Mutating an antibody against a polymorphic toxin domain

The target is a protein from Actinomycetes that contains a polymorphic toxin type 24 domain. The site lies mostly near the C-terminal end of the sequence used, where loops flank a short helical turn.

Target sequence: MVARGTICRWQDGPKNGTLYKTDPETGKVTNYTTYDSDGRALKHVDLEGSPHGGVETPHVVEYARNENPKTGQVFVRPSRSVRAAFPWEIP

Starting antibody Fv: VH: QVQLVQSGAEVKKPGASVKVSCKASGYTFTSSQINWMRQAPGQGLEWMGWISPSFLSTTYADKFQGRVTFTLDTSISTAYMELSRLRSDDTAVYYCARFNKEPPPHREVDIWGQGTLVTVSS VL: DVVMTQSPLSLPVTLGQPASISCRSSQSLLYDDGRNRLHWYLQKPGQSPQLLIYEASNRFSGVPDRFSGSGSGTDFTLKISRVEAEDVGVYYCMQQMHIRFTFGQGTKLEIK

A model of the two together, with the target as the first chain:
Amino acid sequence: MVARGTICRWQDGPKNGTLYKTDPETGKVTNYTTYDSDGRALKHVDLEGSPHGGVETPHVVEYARNENPKTGQVFVRPSRSVRAAFPWEIP
Amino acid sequence: QVQLVQSGAEVKKPGASVKVSCKASGYTFTSSQINWMRQAPGQGLEWMGWISPSFLSTTYADKFQGRVTFTLDTSISTAYMELSRLRSDDTAVYYCARFNKEPPPHREVDIWGQGTLVTVSS
Amino acid sequence: DVVMTQSPLSLPVTLGQPASISCRSSQSLLYDDGRNRLHWYLQKPGQSPQLLIYEASNRFSGVPDRFSGSGSGTDFTLKISRVEAEDVGVYYCMQQMHIRFTFGQGTKLEIK
Repeated sequence: MVARGTICRWQDGPKNGTLYKTDPETGKVTNYTTYDSDGRALKHVDLEGSPHGGVETPHVVEYARNENPKTGQVFVRPSRSVRAAFPWEIP
Repeated sequence: QVQLVQSGAEVKKPGASVKVSCKASGYTFTSSQINWMRQAPGQGLEWMGWISPSFLSTTYADKFQGRVTFTLDTSISTAYMELSRLRSDDTAVYYCARFNKEPPPHREVDIWGQGTLVTVSS
Repeated sequence: DVVMTQSPLSLPVTLGQPASISCRSSQSLLYDDGRNRLHWYLQKPGQSPQLLIYEASNRFSGVPDRFSGSGSGTDFTLKISRVEAEDVGVYYCMQQMHIRFTFGQGTKLEIK
């Protein structure tokens, strides 16, 4: 099970699953990350907090897929752009 | 059967506050957002904002920011909208409505309360 | 905010005749899943709004098949094939693609 609060862990997680991060003082969920069928990050949704790239919360960072053409190994990394969350992305 | 039942009509003076309740039944209350709308006499519908029961997150339309507060009491499946510093142009019917997030494929505002008339007059 | 524009705002119709209502949005309401987050509501006199058509073209439960919706992206149309007396009221389109939901101005349908 992936430990919360470790940024290097967001790129990998439960297959077809969601990981939530909580505020340690309030216990409220502040963000979440969804994962594809291979356990690689799809998007990170901040439900509260400071604007990122000029976009107020709730906002989303999507992950891009990159494939090594020789080995077929897939890597993910966050998109440079941030977008507002859609209504169905707010739990 | 999904149903939203609102509190009764209110008459208020300018400067007062009003709190409208919206009791839900027939679905898992915490699975869906509650939206608030209003409609002044003879006018169109105006969105005021919503509250998500997960994490108690709220979004308010800019026009109402600072004057409106949405809250929930999940133990009785009830949402509340409180509007303060009332003016005569706040006279309207206020509606709650569910944004159904139950998958798939529907994610839309589907069920509305019956409306609550709030009259603000000196 | 997304601006929703309905046309016409007043629609007198003879019983049994068709009616057509246009709704245009200032931004696309089509998401990458092929679904348009544009919905139609009817508010009958003295009643709260009720959902008629969801996602541009799907009739909600209990809605007669004389109601149909079409369009995609920014241009949408609601049609009633044969207007009945019970169809009187105000029709609203509403976008639910972008967090700050917005309505069209409403189209008042009356029997002339």

Numbering is sequential along each chain. Antibody residues are marked heavy or light, and unmarked residues are the target's. All structures and binding outcomes here are computer predictions, not measurements.

At the start, the light chain's loops cover A85, F86, P87 and W88, while the heavy chain shares P87 and W88, reaches Y20 and V29, and hydrogen bonds to the backbone of I90 and P91. Each step mutates the incumbent, the best design so far.

Q: What happens to binding with Q to M at light position 96?

A: It probably stays level, so the start remains the incumbent. Glutamine only grazes P87 and W88, and methionine only P87. Elsewhere, heavy S57 gains a hydrogen bond to P91, while heavy F99 loses P87.

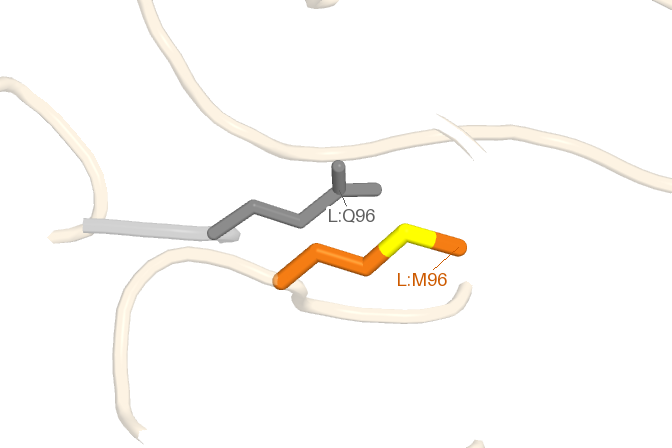
Q to M at light 96, old side chain gray and new orange, with no target residues (otherwise blue) close enough to draw. These views use one predicted model apiece and draw its polar contacts as dashes; only those that persist from model to model count as bonds in the text.

Q: What is the net effect of R to L at light position 37?

A: None is predicted. Both side chains lie against W88 from CDR-L1, so this contact seems not to need a charge.

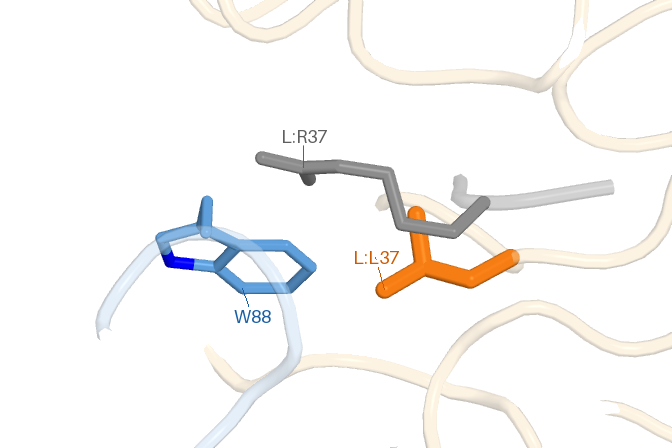
R to L at light 37, with target W88.

Q: Is R to Q at light position 37 likely to harm binding?

A: No, it is likely neutral. Glutamine also keeps the W88 contact, and heavy F99 now reaches that ring too.

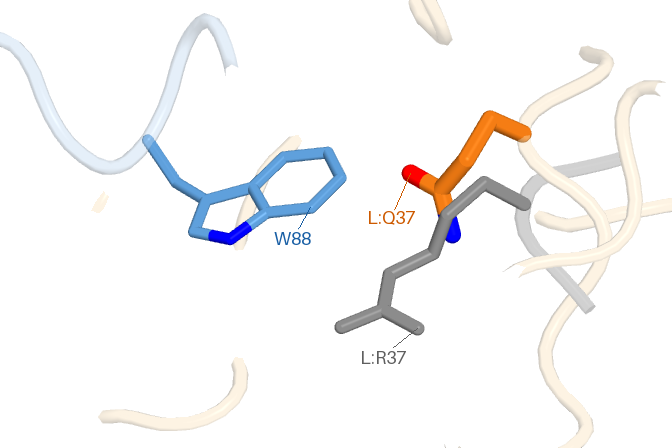
R to Q at light 37, with target W88.

Q: Is K to R at heavy position 101 tolerated without loss of affinity?

A: Yes, with predicted affinity unchanged. Either basic residue can donate a hydrogen bond, and both reach the I90 backbone from CDR-H3. Light I99 slips off A85 at no apparent cost.

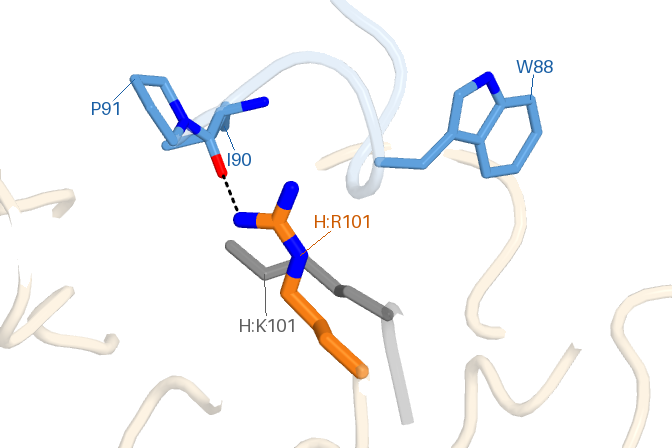
K to R at heavy 101, with target W88, I90 and P91.

Q: Does W to P at heavy position 50 raise binding?

A: It doesn't; modelled binding is flat. Tryptophan in CDR-H2 covers P87 and I90, whereas proline makes no lasting contact. The contacts don't explain why this loss is tolerated.

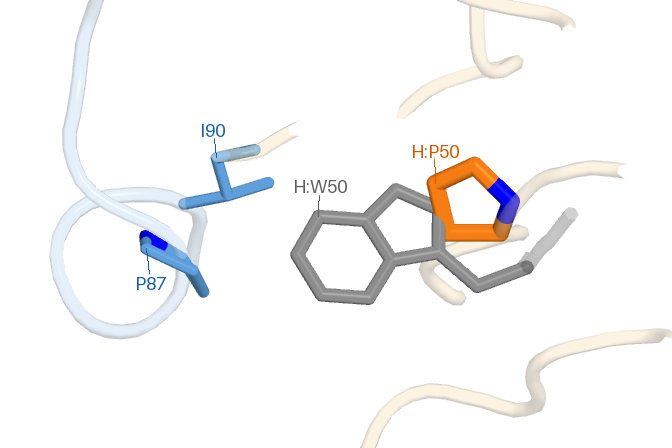
W to P at heavy 50, with target P87 and I90.

Q: What happens with S to T at heavy position 57 plus R to K at heavy position 107?

A: Binding probably stays level. Threonine rests against I90, which serine only brushes, and lysine takes over arginine's contact with W88. Meanwhile, light I99 loses P87.

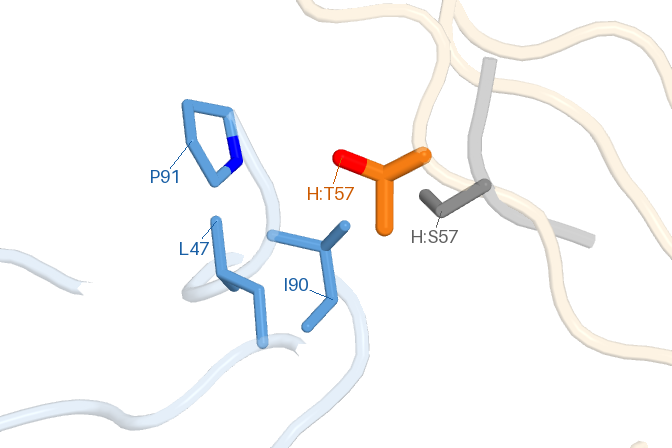
S to T at heavy 57, with target L47, I90 and P91.

Q: What is the net effect of W to L at heavy position 50 plus S to N at heavy position 52?

A: A net loss in predicted binding. The original pair covers P87 and I90 and hydrogen bonds to the P91 backbone, but the variant cannot be placed reliably. Since heavy 50 tolerates proline, suspicion falls on the asparagine, though neither mutation is tested alone.

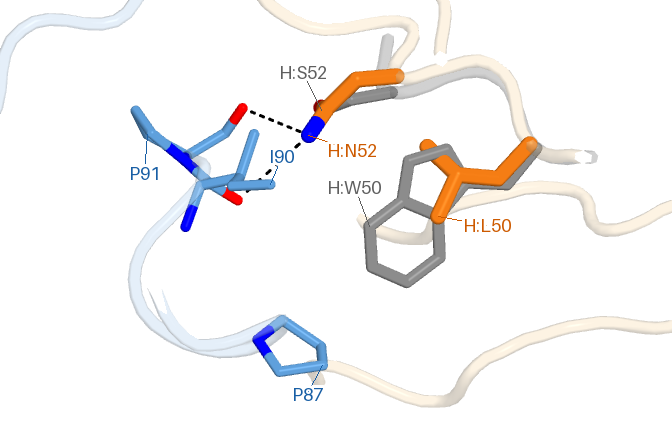
W to L at heavy 50 and S to N at heavy 52, with target P87, I90 and P91.

Q: Is F to I at heavy position 99 likely to be harmful?

A: No, likely neutral. Isoleucine gives up the ring's contact with P87, heavy K101 loses its hydrogen bond, and light I99 leaves A85 and P87. A new hydrogen bond from heavy S57 to the P91 backbone may partly compensate.

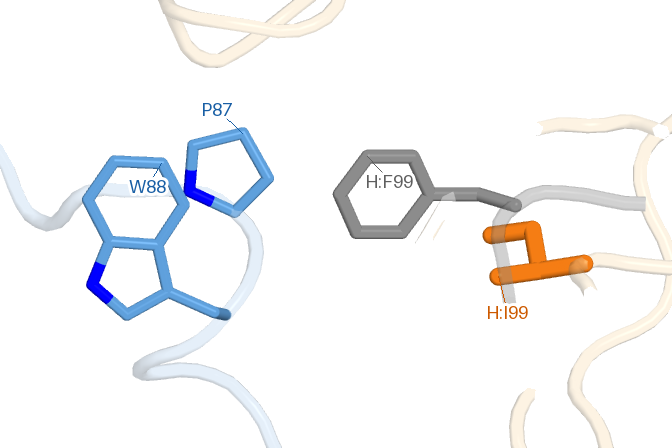
F to I at heavy 99, with target P87 and W88.

Q: Is F to I at heavy position 99 tolerated alongside M to L at light position 97?

A: No, affinity is predicted to fall. The original residues meet P87 and F86 respectively, and the new contacts are uncertain. The heavy mutation is neutral alone, which points to the leucine or the combination.

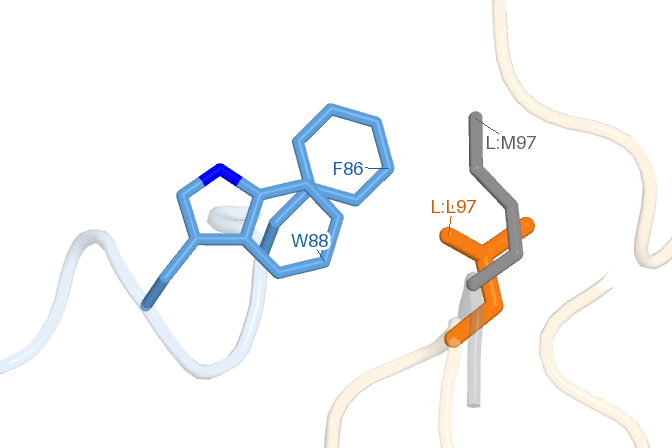
M to L at light 97, with target F86 and W88.

Q: Does S to T at heavy position 54 raise binding?

A: It doesn't; computed binding is flat. Both small side chains merely skim P91.

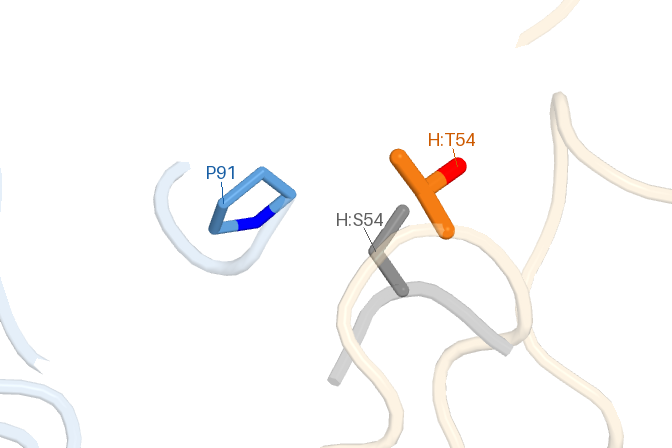
S to T at heavy 54, with target P91.

Q: What happens when the antibody carries F to Y at heavy position 55?

A: Binding probably holds steady. The ring keeps V29 and P91 and exchanges Y20 for L47, apparently an even trade.

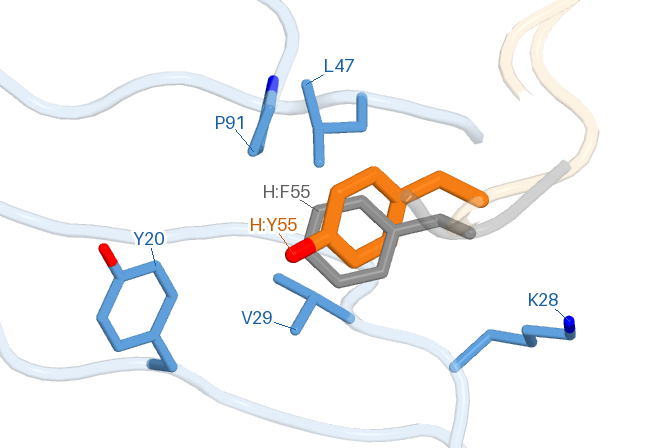
F to Y at heavy 55, with target Y20, V29, L47 and P91.

Q: What is the net effect of R to T at light position 37 plus F to Y at light position 101?

A: A net loss is predicted. Arginine lies on W88 and phenylalanine on P87, but the variant has no trustworthy pose. Light 37 accepts other replacements, so the added hydroxyl near P87 may be at fault, though the pairing leaves this open.

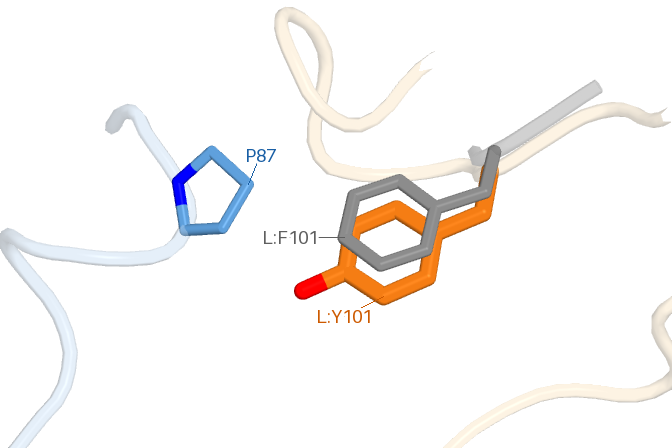
F to Y at light 101, with target P87.

Q: Is M to L at light position 97 plus H to V at light position 98 likely to be harmful?

A: No, likely neutral. Leucine keeps F86 and adds W88, while valine drops histidine's faint touch on P87. Heavy F99 and heavy K101 also gain W88, and light I99 loses A85. Leucine's earlier setback therefore seems to depend on its partner mutation.

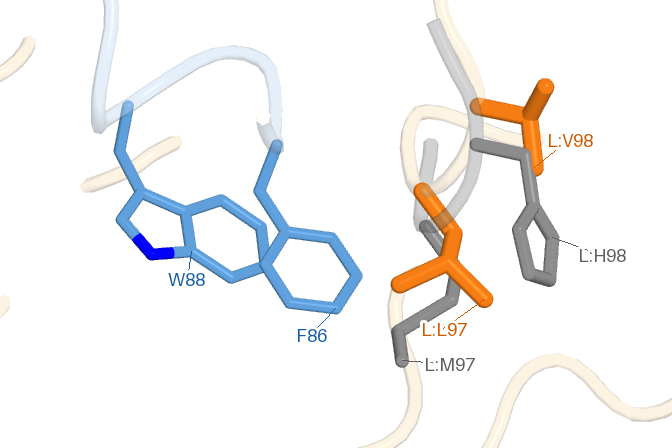
M to L at light 97 and H to V at light 98, with target F86 and W88.

Q: Is I to F at light position 99 tolerated without loss of affinity?

A: No, predicted affinity falls sharply. This CDR-L3 isoleucine nestles among A85, P87 and I90. A larger, rigid ring plausibly cannot fit there, though no dependable pose confirms it.

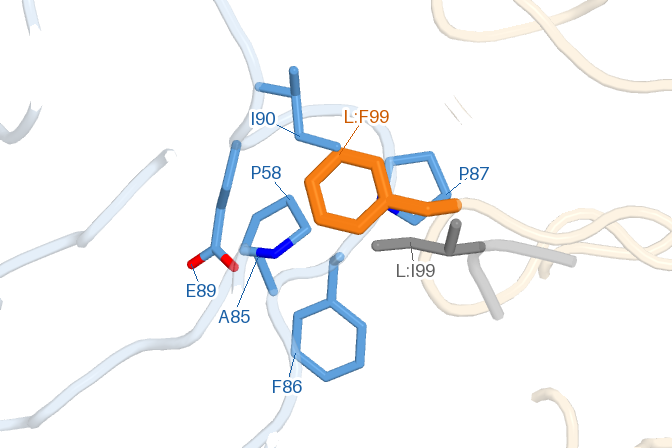
I to F at light 99, laid onto the earlier design's pose, with target P58, A85, P87 and I90.

Q: Does S to Y at heavy position 57 raise binding?

A: It does in the prediction, and this variant becomes the incumbent. Where serine hardly reaches I90, tyrosine lies against both I90 and L47. Bridging two nonpolar side chains with a ring seems to outweigh heavy W50 losing P87.

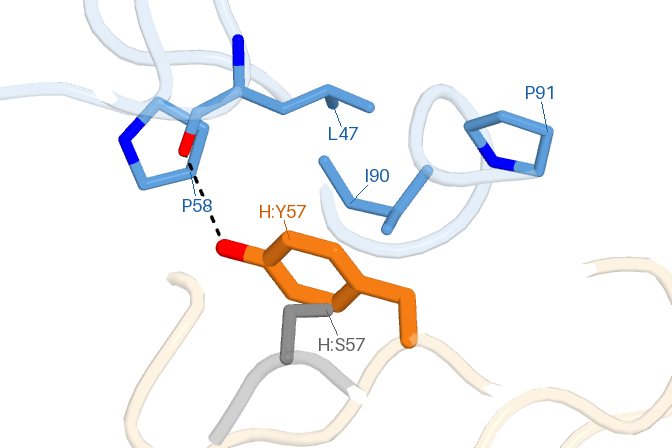
S to Y at heavy 57, with target L47, P58, I90 and P91.

Q: What happens with Y to R at heavy position 57?

A: Binding probably deteriorates, so tyrosine stays. Arginine keeps L47, hydrogen bonds to the V29 backbone and forms a salt bridge with E48, but gives up I90. Polar contacts must compete with water, and these may be worth less than the ring's packing.

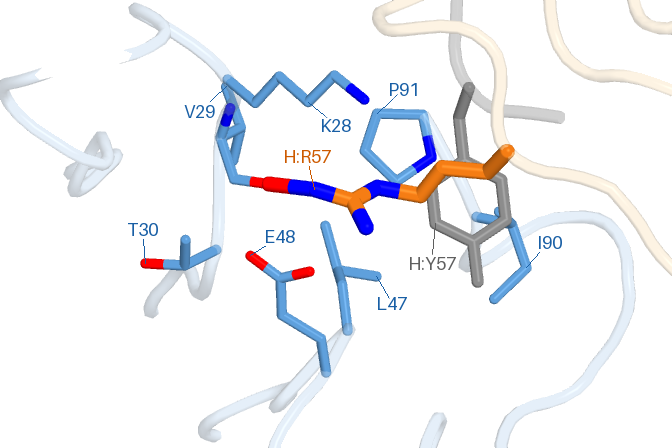
Y to R at heavy 57, with target V29, L47, E48 and I90.

Q: What is the net effect of giving the incumbent R to I at light position 37?

A: A net gain in predicted binding, and the mutation is kept. Isoleucine meets W88 as arginine does. Elsewhere, heavy W50 regains P87, heavy S54 settles on P91 and heavy F55 adds Y32, while heavy K101 loses its hydrogen bond. Leucine is neutral on the starting design, so isoleucine's shape or the presence of heavy Y57 may matter more than hydrophobicity alone.

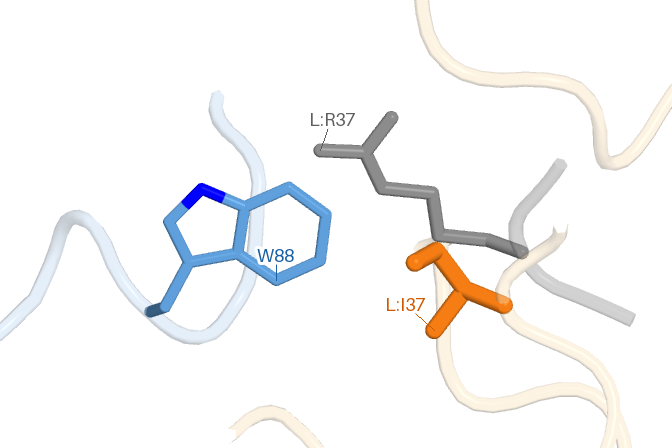
R to I at light 37, with target W88.

Q: Is S to W at heavy position 54 plus R to M at heavy position 107 likely to be harmful?

A: No, likely beneficial, and both are kept. Tryptophan retains the contact with P91 and methionine the one with W88, each offering a more nonpolar surface. Heavy P53 joins in on P91, heavy Y57 firms up its contact with L47, and heavy K101 recovers its hydrogen bond to I90. Neither mutation can be credited alone.

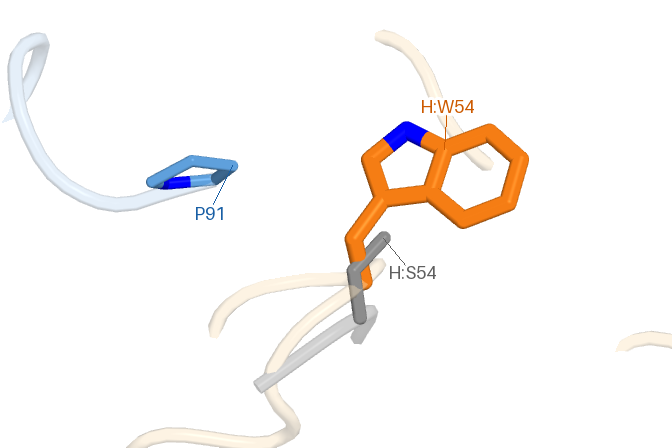
S to W at heavy 54, with target P91.

The best design carries heavy W54, heavy Y57, heavy M107 and light I37. It is predicted to bind far better than the start, with moderate confidence in the modelled interface.

Final sequence: VH: QVQLVQSGAEVKKPGASVKVSCKASGYTFTSSQINWMRQAPGQGLEWMGWISPWFLYTTYADKFQGRVTFTLDTSISTAYMELSRLRSDDTAVYYCARFNKEPPPHMEVDIWGQGTLVTVSS VL: DVVMTQSPLSLPVTLGQPASISCRSSQSLLYDDGRNILHWYLQKPGQSPQLLIYEASNRFSGVPDRFSGSGSGTDFTLKISRVEAEDVGVYYCMQQMHIRFTFGQGTKLEIK

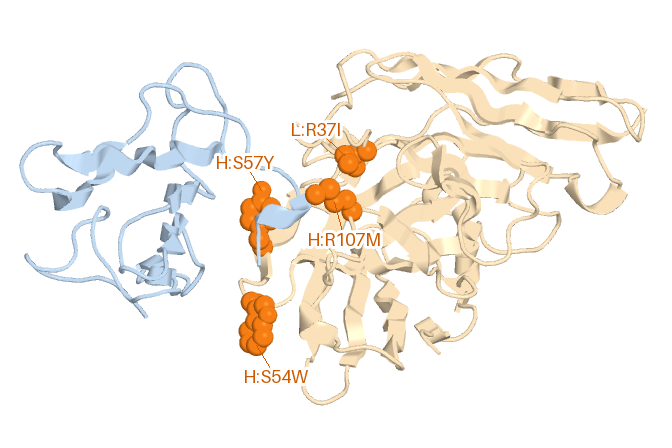
The final complex, target pale blue and antibody pale orange, with side chains that differ from the start as orange spheres.

For this target, the predictions favor nonpolar cover from A85 to P91, anchored by hydrogen bonds to its backbone from heavy Q33, heavy S52 and heavy K101. They favor tyrosine at heavy 57 to span L47, P58 and I90, and isoleucine at light 37 against W88. Tryptophan at heavy 54 over P91 and methionine at heavy 107 against W88 are favored as a pair. Light Y31 covers F86 and W88, and either phenylalanine or tyrosine serves at heavy 55.

The predictions argue most strongly against replacing the compact light I99 with phenylalanine, and also against trading heavy Y57 for arginine. With less certainty, since the evidence comes from paired mutations, they favor keeping the small heavy S52 and the hydroxyl-free light F101, and not changing heavy F99 and light M97 together.